Researcher: The target is an AMP-binding enzyme C-terminal domain-containing protein: MRSKSVLLEHPAVVESAVVSKPDELRGEIVKAHIVLAEGYEPDDALKLLIQDYVKETTAPYKYPREIEFRESLPKTISGKIRRVELREES

The starting nanobody, numbered sequentially along its chain, is: QLQLVESGGGLVQAGGSMRLSCAASGSIANYHMGWHRQAPGKQRELVAAIGRFLTDYDDSVKGRFTISRDNTKNTVYLQMNSLKVEDTAVYYCARFEPLREGIIFYWGQGTQVTVSS

Structure prediction before any mutation:
Amino acid sequence: MRSKSVLLEHPAVVESAVVSKPDELRGEIVKAHIVLAEGYEPDDALKLLIQDYVKETTAPYKYPREIEFRESLPKTISGKIRRVELREES
Amino acid sequence: QLQLVESGGGLVQAGGSMRLSCAASGSIANYHMGWHRQAPGKQRELVAAIGRFLTDYDDSVKGRFTISRDNTKNTVYLQMNSLKVEDTAVYYCARFEPLREGIIFYWGQGTQVTVSS
């Protein structure tokens, strides 16, 4: 929840969805699915830029330890993001 | 104009260590810094990056390389241990930041690292 709001403030982010994902070391981690603004390329430098921004802004809350860049987010006919579908794709 | 100057490269035997330095002509404290490398015939790839709070490494160098910074000296370092022949490349220091039209990179001139068997 807090990571999604902060993600939308980043200039590279057009849309985002944040889900929990199982993790062997931490139990659960936050994963962000991000649709990038035009002019940004999906790469590891961009992931760190976004993660560092979110970590600064949302302390003490968790930041997304994983990021997946996408061309679009799955949505219902009414335009709501289908978060269950994103969790199942993990 | 920001200038980045790498130093510390050279020839080293496999298993050895080397430390690269990157001196910036201006402040780096609030910026993301990184080391990229380019082997002959390959694309330039990110090796290590350091932000204000987080660091990240390419999987091929995790546990062997350490990025650090000294903001009072405007200098970024790359400590490279347990070097392998596959680490042979030109290493570039970079400052990078997001802009409306994408990420902008400010590159150094590069320093050659050659690892011999």
């Amino acid at each position: 929840m807090r990571s999604k709001s902060v993600l939308l403030e980043h200039p590279a982010v057009v849309e985002s969805a944040v889900v929990s994902k199982p993790d062997e070391l931490r139990g659960e981690i936050v994963k962000a699915h991000i649709v990038l603004a035009e002019g940004y390329e999906p790469d590891d430098a961009l992931k760190l830029l976004i993660q560092d921004y979110v970590k600064e802004t949302t302390a003490p809350y968790k930041y997304p330890r994983e990021i997946e860049f996408r061309e679009s987010l799955p949505k219902t006919i009414s335009g709501k993001i289908r978060r269950v579908e994103l969790r199942e794709e993990s | 104009q920001l200038q980045l100057v790498e130093s510390g490269g050279g020839l080293v035997q496999a298993g050895g260590s080397m430390r690269l330095s990157c001196a910036a002509s201006g402040s780096i404290a609030n910026y993301h810094m990184g080391w990229h490398r380019q082997a002959p015939g390959k694309q330039r790839e990110l090796v290590a990056a350091i932000g204000r709070f987080l660091t990240d490494y390419d999987d091929s160098v995790k546990g062997r390389f350490t990025i650090s910074r000294d903001n009072t000296k405007n200098t970024v370092y790359l400590q490279m241990n347990s070097l392998k022949v596959e680490d042979t490349a030109v290493y570039y220091c970079a400052r990078f930041e997001p802009l409306r039209e994408g990420i902008i990179f400010y590159w150094g001139q590069g320093t050659q690292v050659t690892v011999s068997s």

Modeller: All structures and outcomes discussed here are computed predictions, plausible but not confirmed by measurement.

Researcher: The first trial is G102M, in the binder's CDR3. How does it fare?

Modeller: It is disfavored by the calculation, so the starting design remains the reference, our best so far. Neither design can be placed reliably on the target, leaving no contacts to explain why.

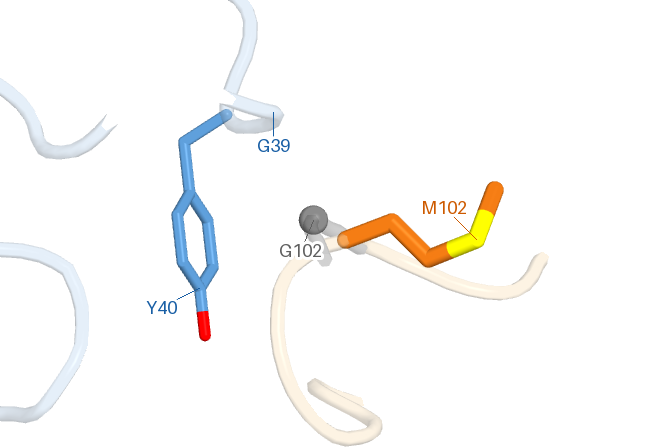
G102M with target Gly39 and Tyr40, showing the old side chain in gray, the new in orange and target residues in blue. Here and below, any dashes link polar atoms that lie close in one sampled model; the discussion ignores those that don't recur across predictions.

Researcher: What about H32A/L54V, in CDR1 and CDR2?

Modeller: The calculation favors the pair, which becomes the reference. A credible pose now appears: binder Ala32 grazes target Leu48 and Leu49, while Val54 rests against target Gln51, Asp52, Lys55 and Tyr63, with a backbone hydrogen bond to Asp52. Smaller side chains may let the nanobody settle against this helix, though neither substitution can be credited alone.

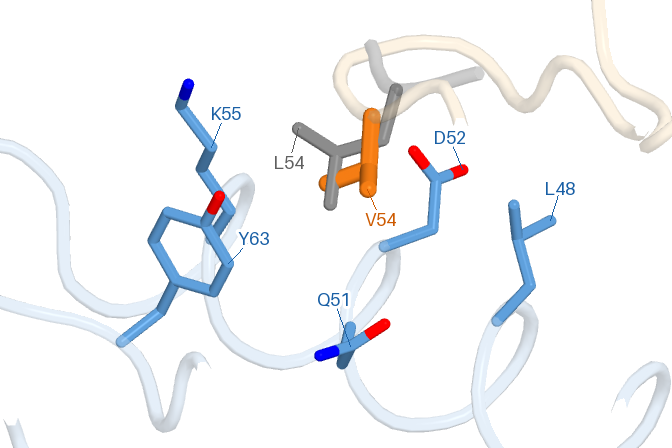
L54V with target Leu48, Gln51, Asp52, Lys55 and Tyr63.

Researcher: And P98I, in CDR3?

Modeller: It is favored and carried forward. Proline packs against target Leu49, whereas isoleucine also reaches target His10 and Tyr40. Its branched hydrocarbon side chain probably fills more of the space between the helix and the neighboring loops.

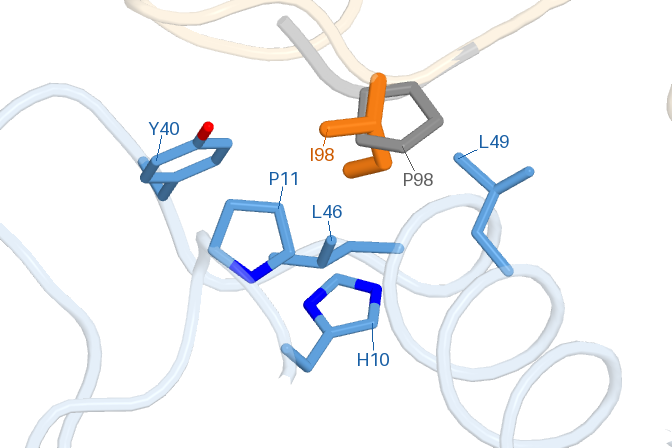
P98I with target His10, Pro11, Tyr40, Leu46 and Leu49.

Researcher: What does D56N do in CDR2?

Modeller: The calculation favors it, and it joins the reference. Aspartate only skims target Leu48 and Gln51; asparagine packs against Leu48 and hydrogen-bonds to Gln51. A neutral amide is likely easier to bury beside a leucine than a charged group of similar size.

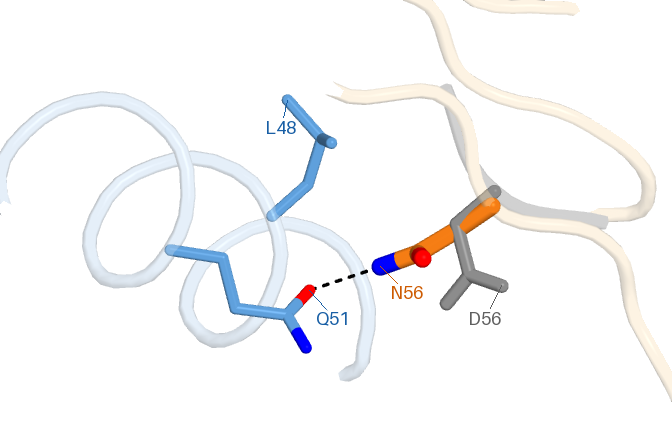
D56N with target Leu48 and Gln51.

Researcher: How does I98P/I103L, within CDR3, compare?

Modeller: It comes out about level, and the reference stands. Binder Pro98 keeps target Tyr40 and Leu49 but loses His10 and Leu46. Binder Leu103 keeps target Ala45 and Leu46 while trading Leu49 for Asp43. Since isoleucine was preferred at 98 earlier, Leu103 may be offsetting its loss.

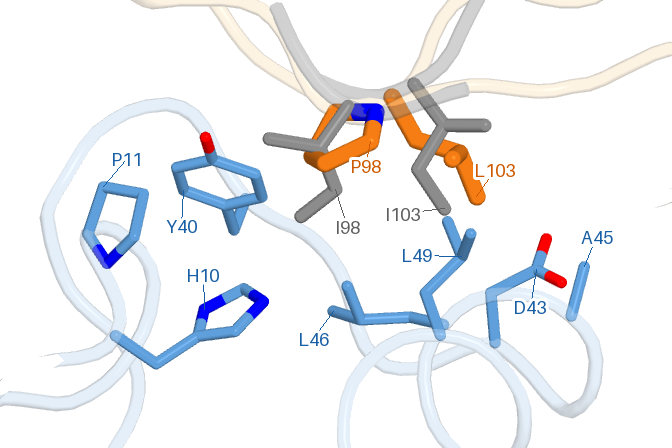
I98P/I103L with target His10, Tyr40, Asp43, Ala45, Leu46 and Leu49.

Researcher: What happens with I98D?

Modeller: It is disfavored, so Ile98 stays. Aspartate hydrogen-bonds to target His10 and still meets Leu49, but gives up packing against Tyr40 and Leu46. The new bond apparently cannot repay the lost packing and the cost of placing a charge in largely nonpolar surroundings.

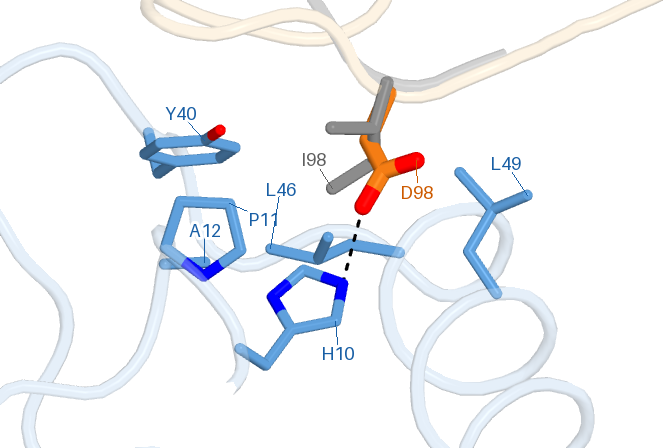
I98D with target His10, Tyr40, Leu46 and Leu49.

Researcher: And G51Y/I98L, spanning CDR2 and CDR3?

Modeller: The calculation strongly disfavors it, and it is dropped. No reliable pose remains. In the reference, binder Gly51 lightly touches target Leu48 and Asp52, so a tyrosine ring could crowd the helix. Leucine might also fit the Ile98 site less well; this trial cannot separate the two.

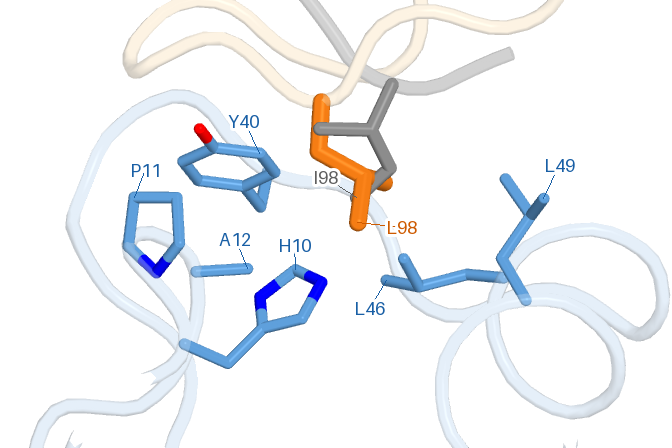
I98L with target His10, Tyr40, Leu46 and Leu49.

Researcher: What comes of N56S/F96D, in the same two loops?

Modeller: It is heavily disfavored, leaving the reference unchanged. The variant has no dependable placement. In the reference, binder Phe96 covers target Ala45, Leu48 and Leu49, a nonpolar patch that should suit aspartate poorly. Serine may also be too short to reproduce the hydrogen bond from Asn56 to target Gln51.

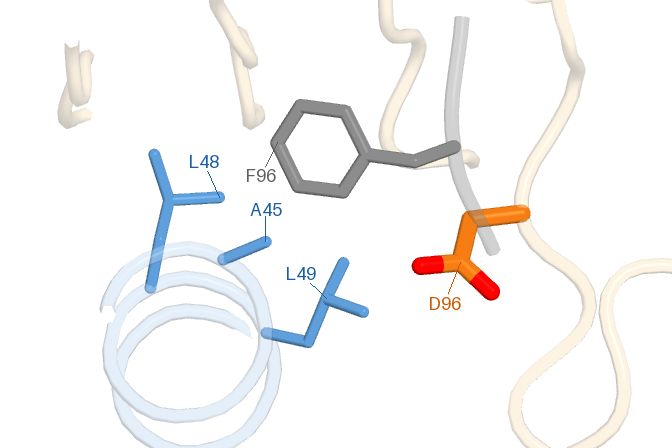
F96D with target Ala45, Leu48 and Leu49.

Researcher: How about A49F/R52D, both in CDR2?

Modeller: This pair is strongly disfavored and set aside. The model can no longer position the nanobody with confidence. Binder Ala49 had packed against target Leu48, where phenylalanine may not fit. Binder Arg52 had formed a salt bridge with target Glu56, which aspartate would be expected to repel. Either change could be responsible.

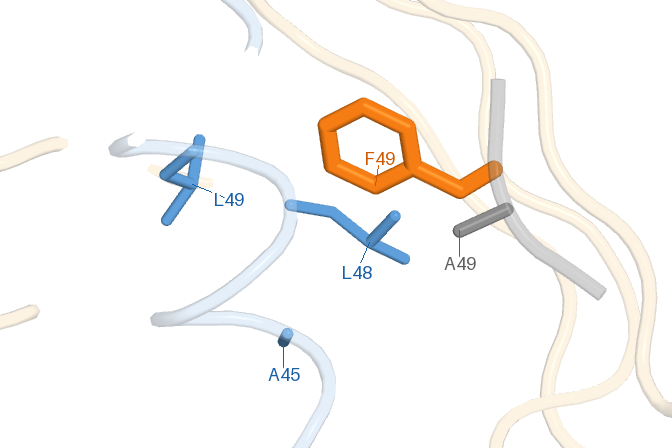
A49F with target Ala45, Leu48 and Leu49.

Researcher: What is the outcome for F53K, in CDR2?

Modeller: The calculation disfavors it, and Phe53 is retained. The ring lies against target Asp52, Lys55 and Glu56. Lysine adds a salt bridge to Glu56 and a backbone hydrogen bond to Lys55, but stops packing against Asp52. Even on this charged stretch, a broad ring seems more useful than an extra ion pair.

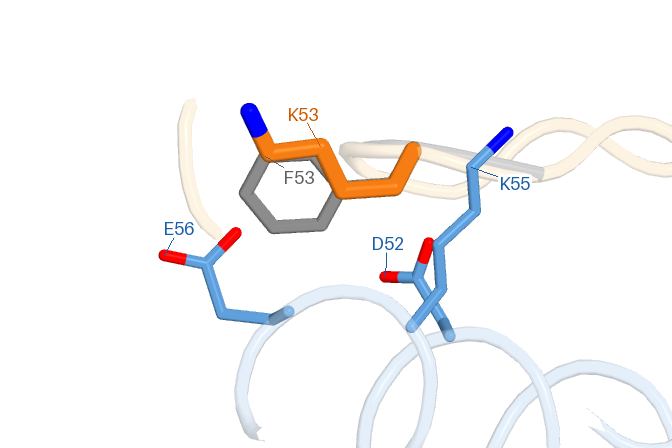
F53K with target Asp52, Lys55 and Glu56.

Researcher: And F53G at that position?

Modeller: It is disfavored by a wide margin and is not kept. With the side chain gone, no convincing pose emerges. Glycine removes the surface that met target Asp52, Lys55 and Glu56 and may loosen the loop, which supports the idea that packing matters here.

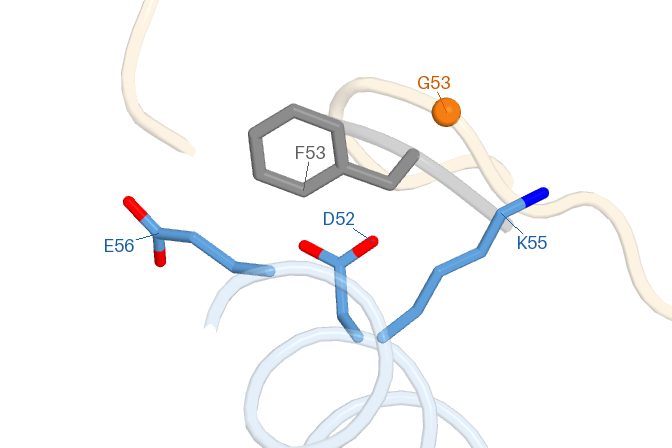
F53G, laid onto the reference pose, with target Asp52, Lys55 and Glu56.

Researcher: Where does N56D/F96L land?

Modeller: The calculation strongly disfavors it, so the reference holds. Binder Asp56 loses the hydrogen bond to target Gln51 and only brushes Leu48. Binder Leu96 keeps target Ala45 and Leu49 but loses Leu48. Both thus withdraw from the same leucine, suggesting that covering it matters, although the effect of F96L alone is unknown.

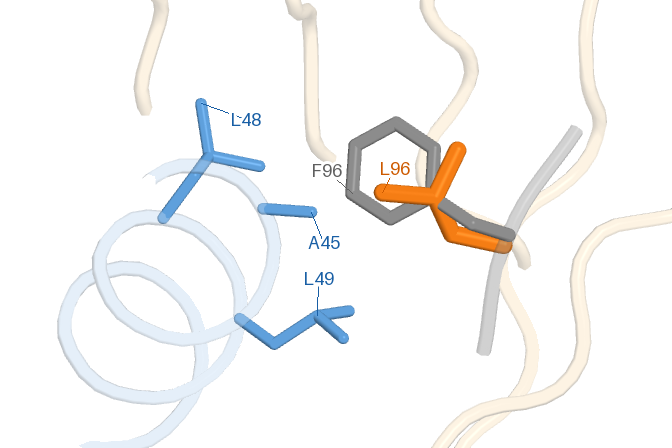
F96L with target Ala45, Leu48 and Leu49.

Researcher: What about V54I, in CDR2?

Modeller: The calculation is essentially indifferent, and Val54 stays. Both residues contact target Leu48, Gln51, Asp52, Lys55 and Tyr63 and make the backbone hydrogen bond to Asp52. Both also branch close to the backbone, and the extra carbon appears tolerated without adding anything.

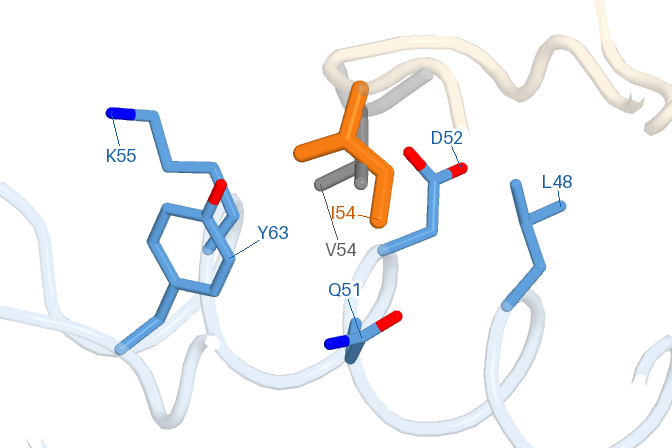
V54I with target Leu48, Gln51, Asp52, Lys55 and Tyr63.

Researcher: How does G51Y/R52N turn out?

Modeller: It is sharply disfavored and discarded. As in the other trial containing G51Y, no trustworthy pose is found, which casts suspicion on tyrosine's bulk without isolating it. Asparagine also lacks the charge that binder Arg52 uses to pair with target Glu56.

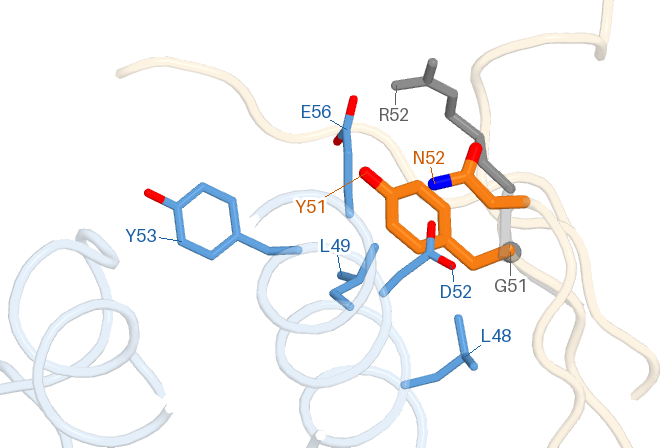
G51Y/R52N, laid onto the reference pose, with target Leu48, Leu49, Asp52, Tyr53 and Glu56.

Researcher: And A32V/G102S, in CDR1 and CDR3?

Modeller: The calculation disfavors it heavily, and neither substitution is adopted. The pose becomes uncertain. In the reference, binder Ala32 just reaches target Leu48 and Leu49, and binder Gly102 skims target Gly39 and Tyr40. Such light contact need not mean spare room, and either enlargement may obstruct the approach.

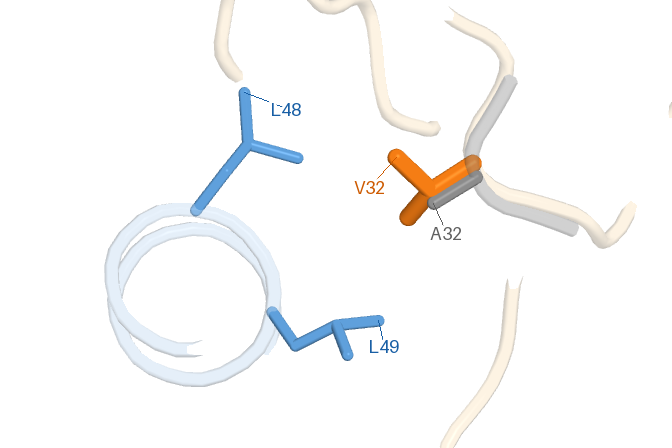
A32V with target Leu48 and Leu49.

Researcher: What does E101G/I103L do in CDR3?

Modeller: It is favored by the calculation and becomes the reference. Binder Glu101 grazed target Gly39, and glycine grazes Tyr40 as well. Binder Leu103 meets target Asp43 instead of Ala45, Leu46 and Leu49, while binder Leu99 loses its backbone hydrogen bond to target Tyr40. These contacts do not explain the gain. Added flexibility or less negative charge near an acidic surface might contribute.

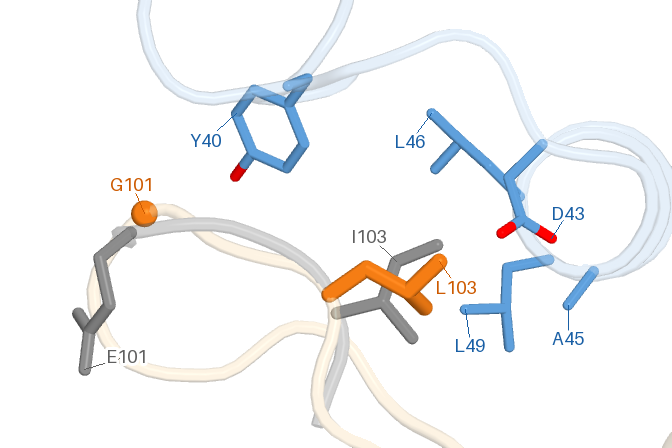
E101G/I103L with target Tyr40, Asp43, Ala45, Leu46 and Leu49.

Researcher: Which design is best overall?

Modeller: The one carrying H32A/L54V/D56N/P98I/E101G/I103L. It is strongly favored over the start, and its interface is predicted with moderate confidence.

Its sequence is: QLQLVESGGGLVQAGGSMRLSCAASGSIANYAMGWHRQAPGKQRELVAAIGRFVTNYDDSVKGRFTISRDNTKNTVYLQMNSLKVEDTAVYYCARFEILRGGLIFYWGQGTQVTVSS

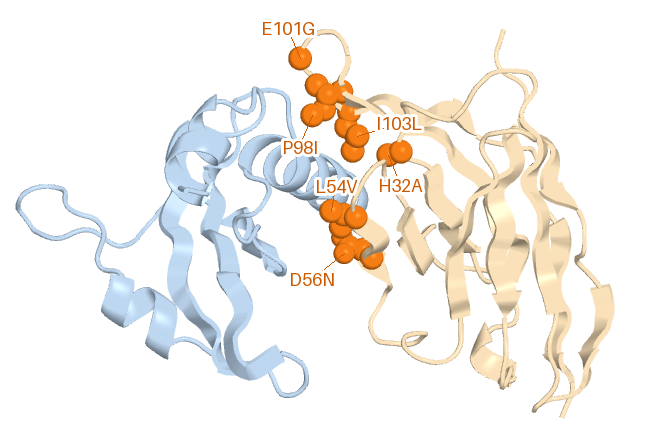
The final complex, with the target pale blue, the binder pale orange and side chains that differ from the start as orange spheres.

Researcher: What does this target want from a binder?

Modeller: The predictions favor nonpolar cover for the target helix around Ala45, Leu48 and Leu49. Binder Phe96 spans that patch, assisted by Ala49 and Phe105, while Ile98 extends the packing to target Tyr40 and Leu46. A neutral amide at binder position 56 suits target Leu48 and Gln51.

Along the helix's charged end, they favor valine or isoleucine at binder position 54 and an aromatic ring at 53, with Arg52 pairing with target Glu56. All three positions make backbone hydrogen bonds to target Asp52. The favored design also keeps binder positions 32, 49, 51 and 102 small and combines Gly101 with Leu103, though that evidence comes mostly from paired substitutions.

The predictions argue against aspartate beside the nonpolar patch, bulk where the binder approaches closely, and giving up packing for an extra hydrogen bond or salt bridge.